The target is the Ricin B lectin domain-containing protein from Sistotremastrum.

Target sequence: MDAFQVQLLLHMFFDVQSIKGLQLRTPAAFGSMSLSDGLYYVQNRGSLGRLSTNGVLNDPLICGKHGVGNQIWAVTNITGDKYTMNLYDPTRYEVLSNVFATPVPNSEAFVLSSTYTELRLEPKRGVPATYRVAERGSLKYAFSPRIDYQAEMRAAQGDERDKYLWTFVSYW

Starting binder: MIESMSDDELLDLYLRELRAAFGDGSTSVDDFIRANEPSFRRFAAELAARQNVSDGTSREDRERAVLGALRIQARVLWHERARR

All the structures and binding outcomes here come from prediction, and none has been measured.

We begin with the starting binder as our template, the best design so far, and make two replacements: L to I at position 13 in helix 1, and D to A at position 31 in helix 2. L13 has no consistent partner, while D31 rests against the target's L22. The pair is predicted to be tolerated, without any gain, so the template stays. I13 now meets the target's L9, and A31 only grazes the target's I19. A small nonpolar gain at one site may offset a loss at the other.

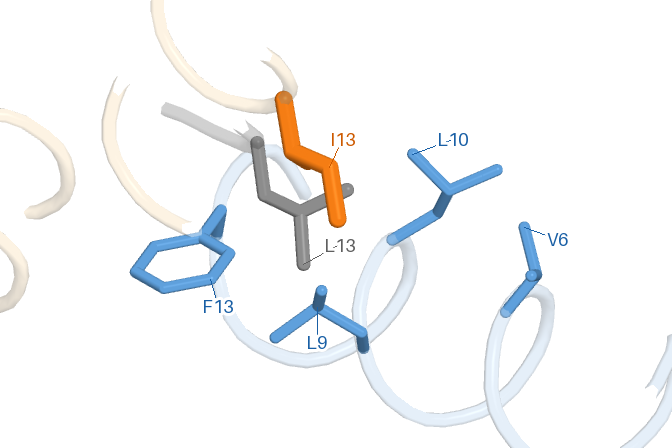
L to I at position 13, with the old side chain in gray, the new one in orange, and target residues V6, L9, L10 and F13 in blue. In every panel, a dashed line is a polar contact in that particular model; the discussion ignores those that don't recur across predictions.

The next variant changes helix 3, with D to F at position 61 and I to F at position 72. D61 forms a salt bridge with the target's K82 and touches its I78, while I72 nestles among target residues D37, G38, L39, A74 and V95. This variant is predicted to bind far more weakly and is dropped. It cannot be placed reliably on the target, so its contacts are unknown. A lost charge pair and a ring too bulky for the site around I72 are both plausible causes.

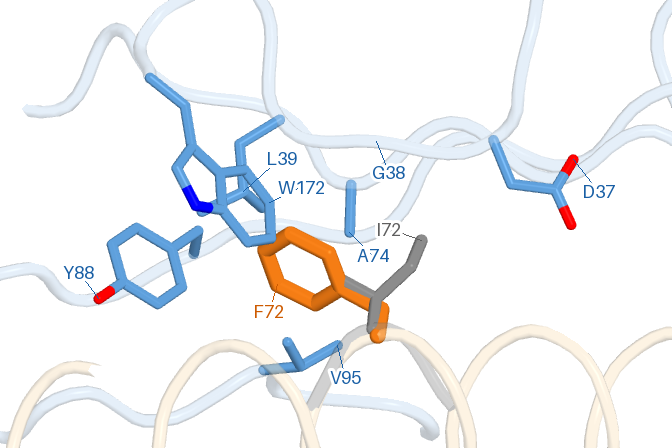
I to F at position 72, overlaid on the template's pose among target residues D37, G38, L39, A74, Y88, V95 and W172.

Now take Q to N at position 73, also in helix 3. The glutamine hydrogen-bonds to the target backbone at Y93 and V95, and lies against E94 and V95. Predicted binding is essentially unchanged, and we keep the template. Asparagine makes the same contacts, which suggests that a shorter amide can do the same job.

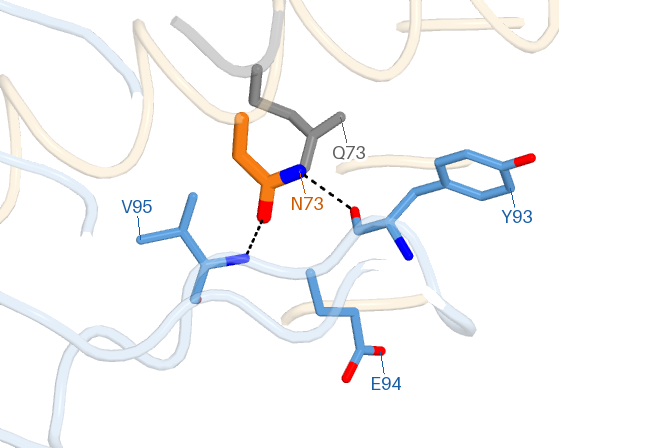
Q to N at position 73, beside target residues Y93, E94 and V95.

Another variant combines Y to Q at position 14, in helix 1, with Q to Y at position 51, in the loop before helix 3. The old residues touch the target's F14 and Y116, respectively. The modelled interface neither improves nor deteriorates, so neither replacement is kept. The binder shifts, bringing Q14 against the target's F13. Y51 lies against target residues N98, F100 and Y116 and hydrogen-bonds to the backbone of S97. The ring gained here may simply compensate for the ring removed from helix 1.

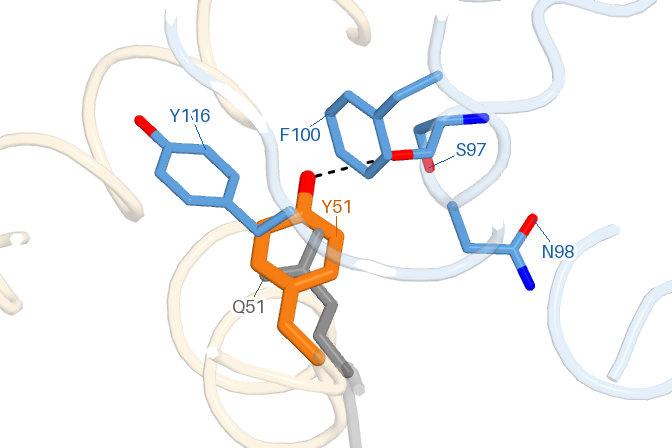
Q to Y at position 51, with target residues S97, N98, F100 and Y116.

We return to the glutamine that bonds to the target backbone at Y93 and V95, this time with Q to V at position 73. The replacement is predicted to diminish binding, and we set it aside. Valine still touches the target's V95, but the hydrogen bonds disappear and the binder moves. Since asparagine is tolerated here, the likely requirement is a side chain that can pair with the exposed backbone of this target strand.

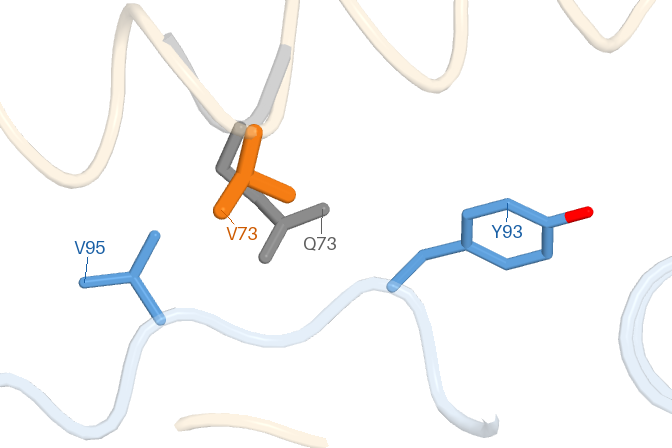
Q to V at position 73, next to target residues Y93 and V95.

Next come D to E at position 12, in helix 1, and T to S at position 57, in the loop before helix 3. D12 makes no lasting contact, and T57 leans on the target's Y116. The variant is predicted to bind more tightly and becomes the template. E12 still has no regular partner, and S57 stays on Y116. As the binder settles differently, its A65 reaches the target's T84, and its N52 switches a hydrogen bond from the target's T115 to S114. Losing a methyl group may let the loop sit more comfortably, but we cannot separate the two replacements.

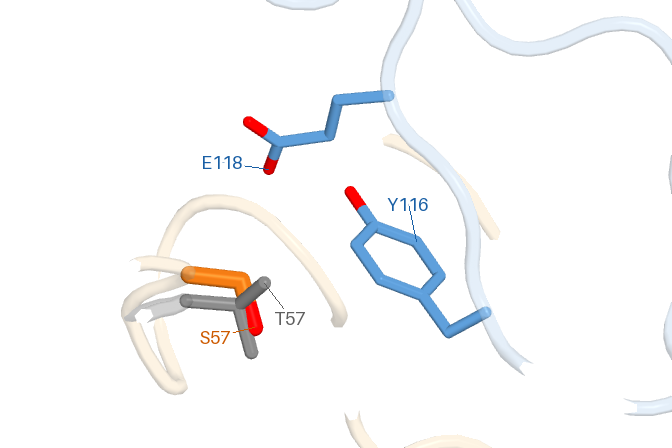
T to S at position 57, with target residues Y116 and E118.

With E12 and S57 carried forward, consider R to N at position 64, where the arginine of helix 3 lies against the target's I78. The modelled interface deteriorates, and arginine stays. In a shifted pose, asparagine only brushes the target's T76 and I78. Arginine's long aliphatic stem probably covers that hydrophobic side chain in a way a short amide cannot.

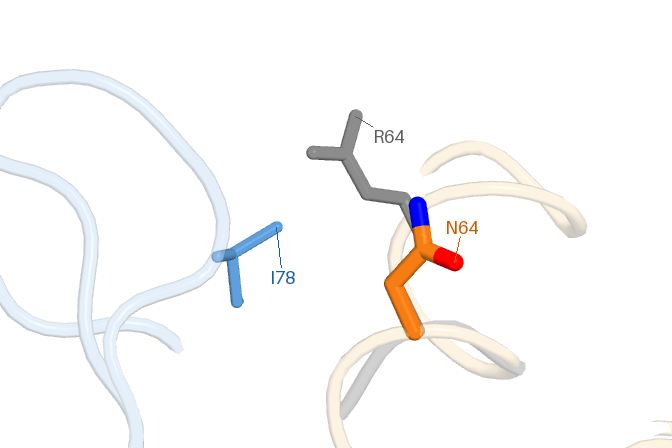
R to N at position 64, beside the target's I78.

The following variant has N to H at position 52, in the loop, and H to M at position 79, in helix 3. N52 hydrogen-bonds to the target's S114 and pairs backbone to backbone with its Y116, while H79 touches the target's W172. Together the replacements are predicted to be damaging, and both are discarded. H52 keeps the backbone pairing and touches the target's T115, but loses the bond to S114. M79 contacts the target's L24 and W172. The binder shifts, perhaps because the loop accommodates a ring poorly, though either replacement could be responsible.

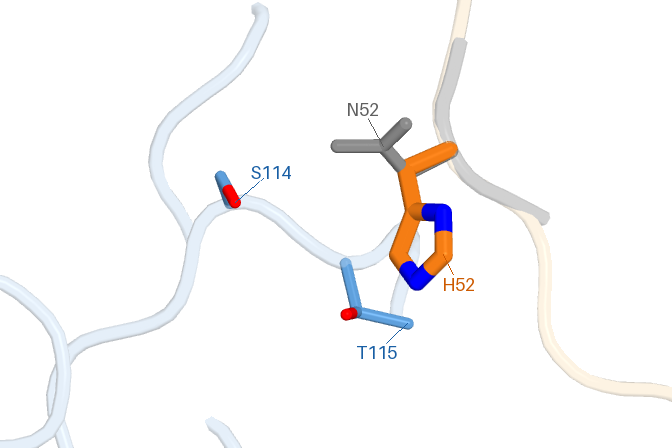
N to H at position 52, with target residues S114 and T115.

Now we pair N to L at position 52 with R to D at position 75, in helix 3. N52 has the bonds just described, and R75 makes only glancing contact with the target's W172. This variant is predicted to bind more weakly, so the template stands. Leucine preserves the backbone pairing and rests on the target's S114 without bonding to it, while D75 remains at the fringe of W172. The binder's A65 also slips off the target's T84. A small polar residue may suit position 52 best, but neither variant tests that alone.

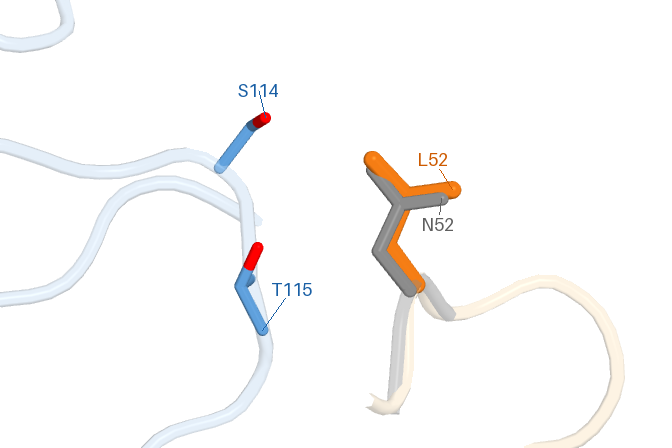
N to L at position 52, with target residues S114 and T115.

What about D to E at position 61? The aspartate touches the target's I78 and pairs with its K82, close to the like charge of its E118. The replacement is predicted to diminish binding and is not kept. Glutamate retains these neighbours and even adds a salt bridge to the target's R136 as the binder repositions. The contacts do not explain the loss, and they show that an extra salt bridge is no guarantee of a better prediction.

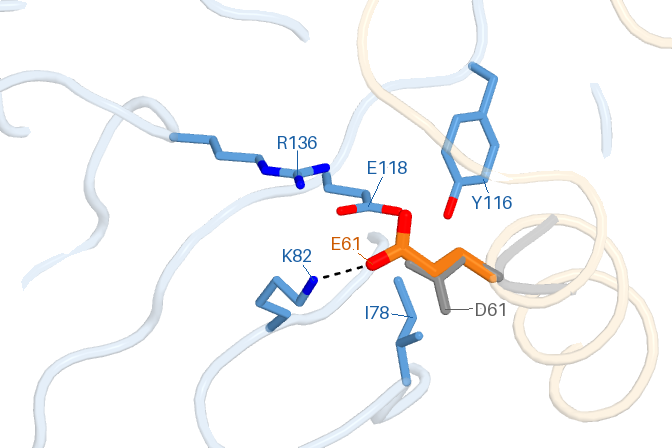
D to E at position 61, among target residues I78, K82, Y116, E118 and R136.

We move to S to G at position 54, in the loop, together with V to L at position 76, in helix 3. S54 hydrogen-bonds to the target backbone at Y116, and V76 sits among the target's aromatic Y88, Y93 and W172. The modelled interface deteriorates, leaving the template as it is. Glycine gives up the hydrogen bond, while leucine keeps the tyrosines but trades W172 for the target's L39. A looser loop, a poorer fit among the rings, or both could account for this.

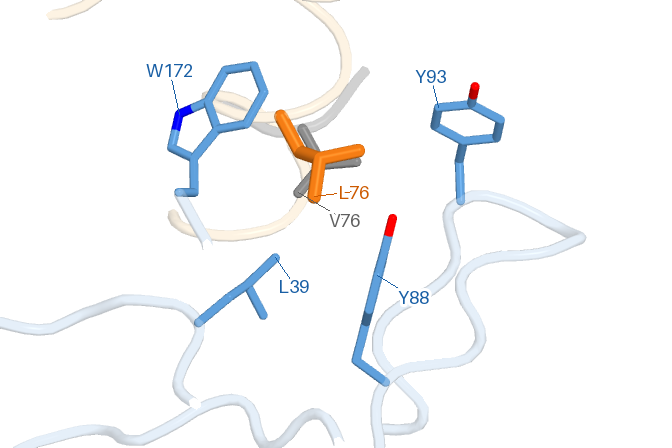
V to L at position 76, among target residues L39, Y88, Y93 and W172.

Then there is A to L at position 65, where helix 3 faces the target's I78, T84 and Y116. This replacement is predicted to be severely damaging, and alanine stays. The binder adopts a different pose, with leucine touching the target's T84, F100 and Y116 but no longer I78. The helix probably approaches so closely here that a larger side chain cannot fit without displacing it.

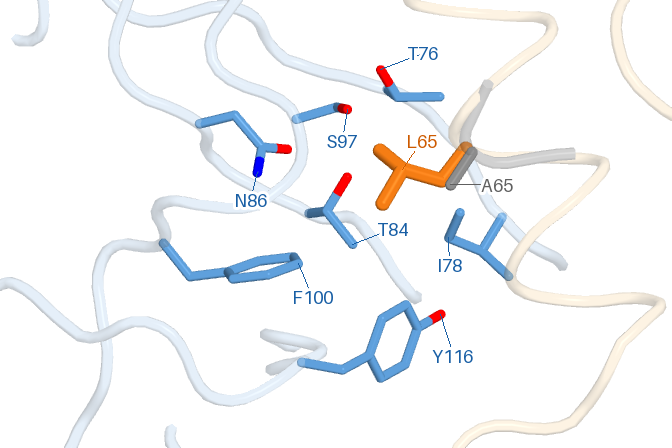
A to L at position 65, with surrounding target residues including I78, T84, F100 and Y116.

Another pairing is S to D at position 54 with H to L at position 79. In the template, the serine bonds to the backbone of the target's Y116, and the histidine lies against its W172. The variant is predicted to bind more weakly and is dropped. In the shifted complex, D54 touches the target's T115 without making the backbone bond, and L79 has no stable partner. Both variants at position 54 lose that bond, which hints that it matters, although each carries a second replacement.

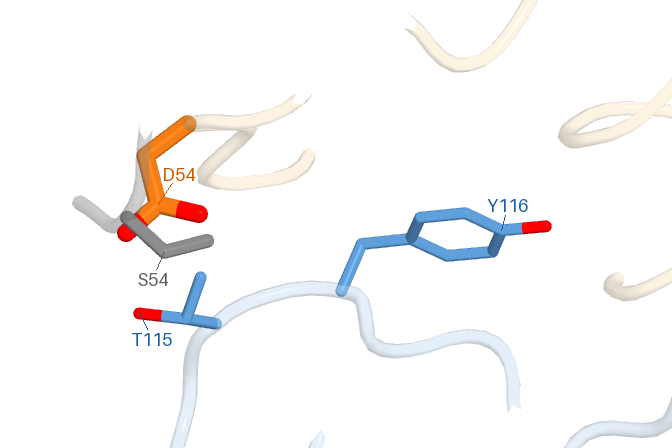
S to D at position 54, beside target residues T115 and Y116.

Over in helix 1, we try D to Y at position 7, where the aspartate has no consistent contact with the target. The replacement is predicted to boost binding, and this variant becomes the template. Tyrosine lies against the target's S97 and N98 and hydrogen-bonds to both the backbone and the side chain of S97. The binder also shifts so that its Y14, E17 and L18 gather on the target's F14. The gain plausibly comes from a long, polar-tipped ring reaching a new patch and helping to seat helix 1. The binder's N52 loses its bond to the target's S114, so that bond appears dispensable.

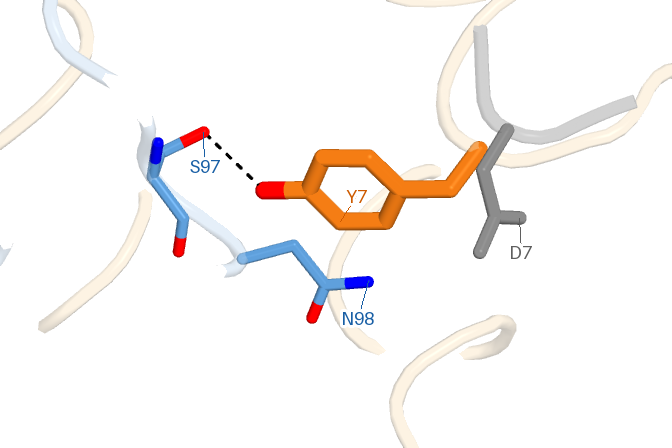
D to Y at position 7, with target residues S97 and N98.

With Y7 in place, we go one turn along the helix for L to M at position 11. The leucine only skims the target's V95 and S97. Methionine is predicted to be tolerated, with no advantage, and is not adopted. It skims the same residues, so exchanging one nonpolar side chain for another at this margin probably matters little.

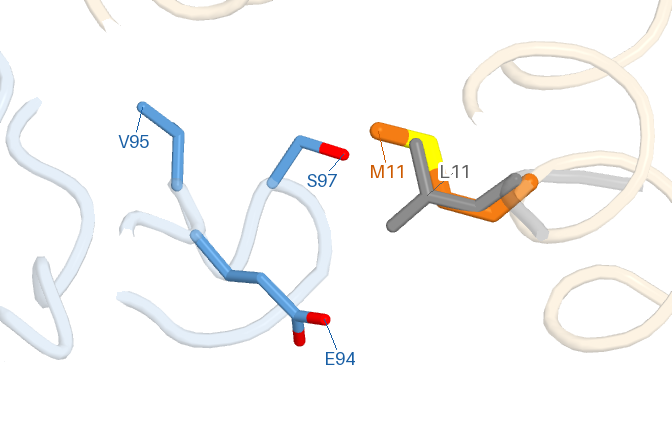
L to M at position 11, near target residues E94, V95 and S97.

Now consider E to F at position 3, in the N-terminal loop, with R to Q at position 62, in helix 3. E3 has no regular partner, while R62 lies along the target's Y116. Predicted binding holds about level, and the template is unchanged. F3 finds no partner either, and Q62 stays against Y116. That contact seems not to require a positive charge.

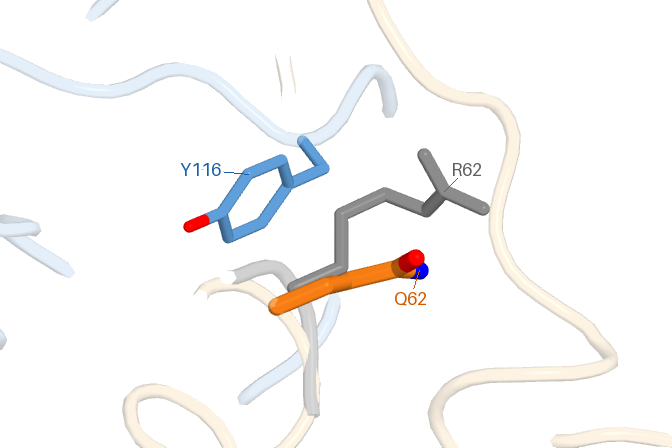
R to Q at position 62, beside the target's Y116.

A further variant has M to A at position 1 and L to W at position 77, in helix 3. The binder's M1 touches the target's own M1 and Q5, and L77 just grazes the target's Y93. The pair is predicted to be neutral and is not carried forward. A1 loses the terminal contacts, and W77 still only grazes Y93, suggesting that both positions are peripheral. The binder's Y14, E17 and L18 also move off the target's F14, and the contacts do not explain why this has so little effect.

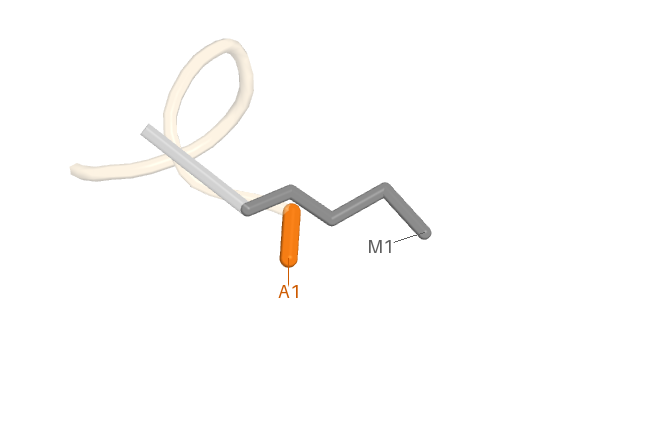
M to A at position 1, with no target residue near enough to be drawn.

The best design overall therefore carries D to Y at position 7, D to E at position 12 and T to S at position 57. It is predicted to bind far more tightly than the starting binder, and its interface is modelled with confidence.

Final binder: MIESMSYDELLELYLRELRAAFGDGSTSVDDFIRANEPSFRRFAAELAARQNVSDGSSREDRERAVLGALRIQARVLWHERARR

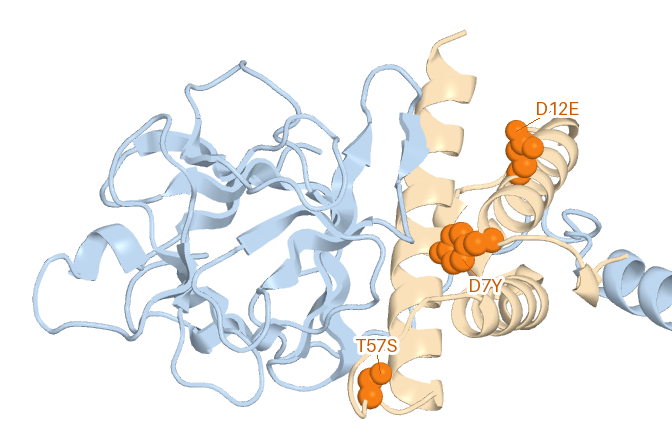
The whole final complex, with the target in pale blue, the binder in pale orange and the side chains that differ from the start as orange spheres.

So what does this target want from a binder? The predictions favor a closely fitted helix 3, with a small residue at position 65, a long side chain at 64 over the target's I78, aspartate at 61 opposite its K82, and an amide at 73 to bond with its backbone. They also support keeping I72 and V76 on their largely hydrophobic sites, H79 on the target's W172, and the small polar N52 and S54 beside its Y116, though that evidence comes from paired replacements. On helix 1, they favor tyrosine at position 7, reaching the target's S97 and N98, while mostly nonpolar side chains from helices 1 and 2 surround the target's F14.

There appears to be some freedom at binder positions 1, 3, 11, 62 and 77. What the predictions discourage is bulk at position 65, aromatic rings at 61 and 72 together, a longer acid at 61, a short polar residue at 64, and a side chain at 73 that cannot hydrogen-bond.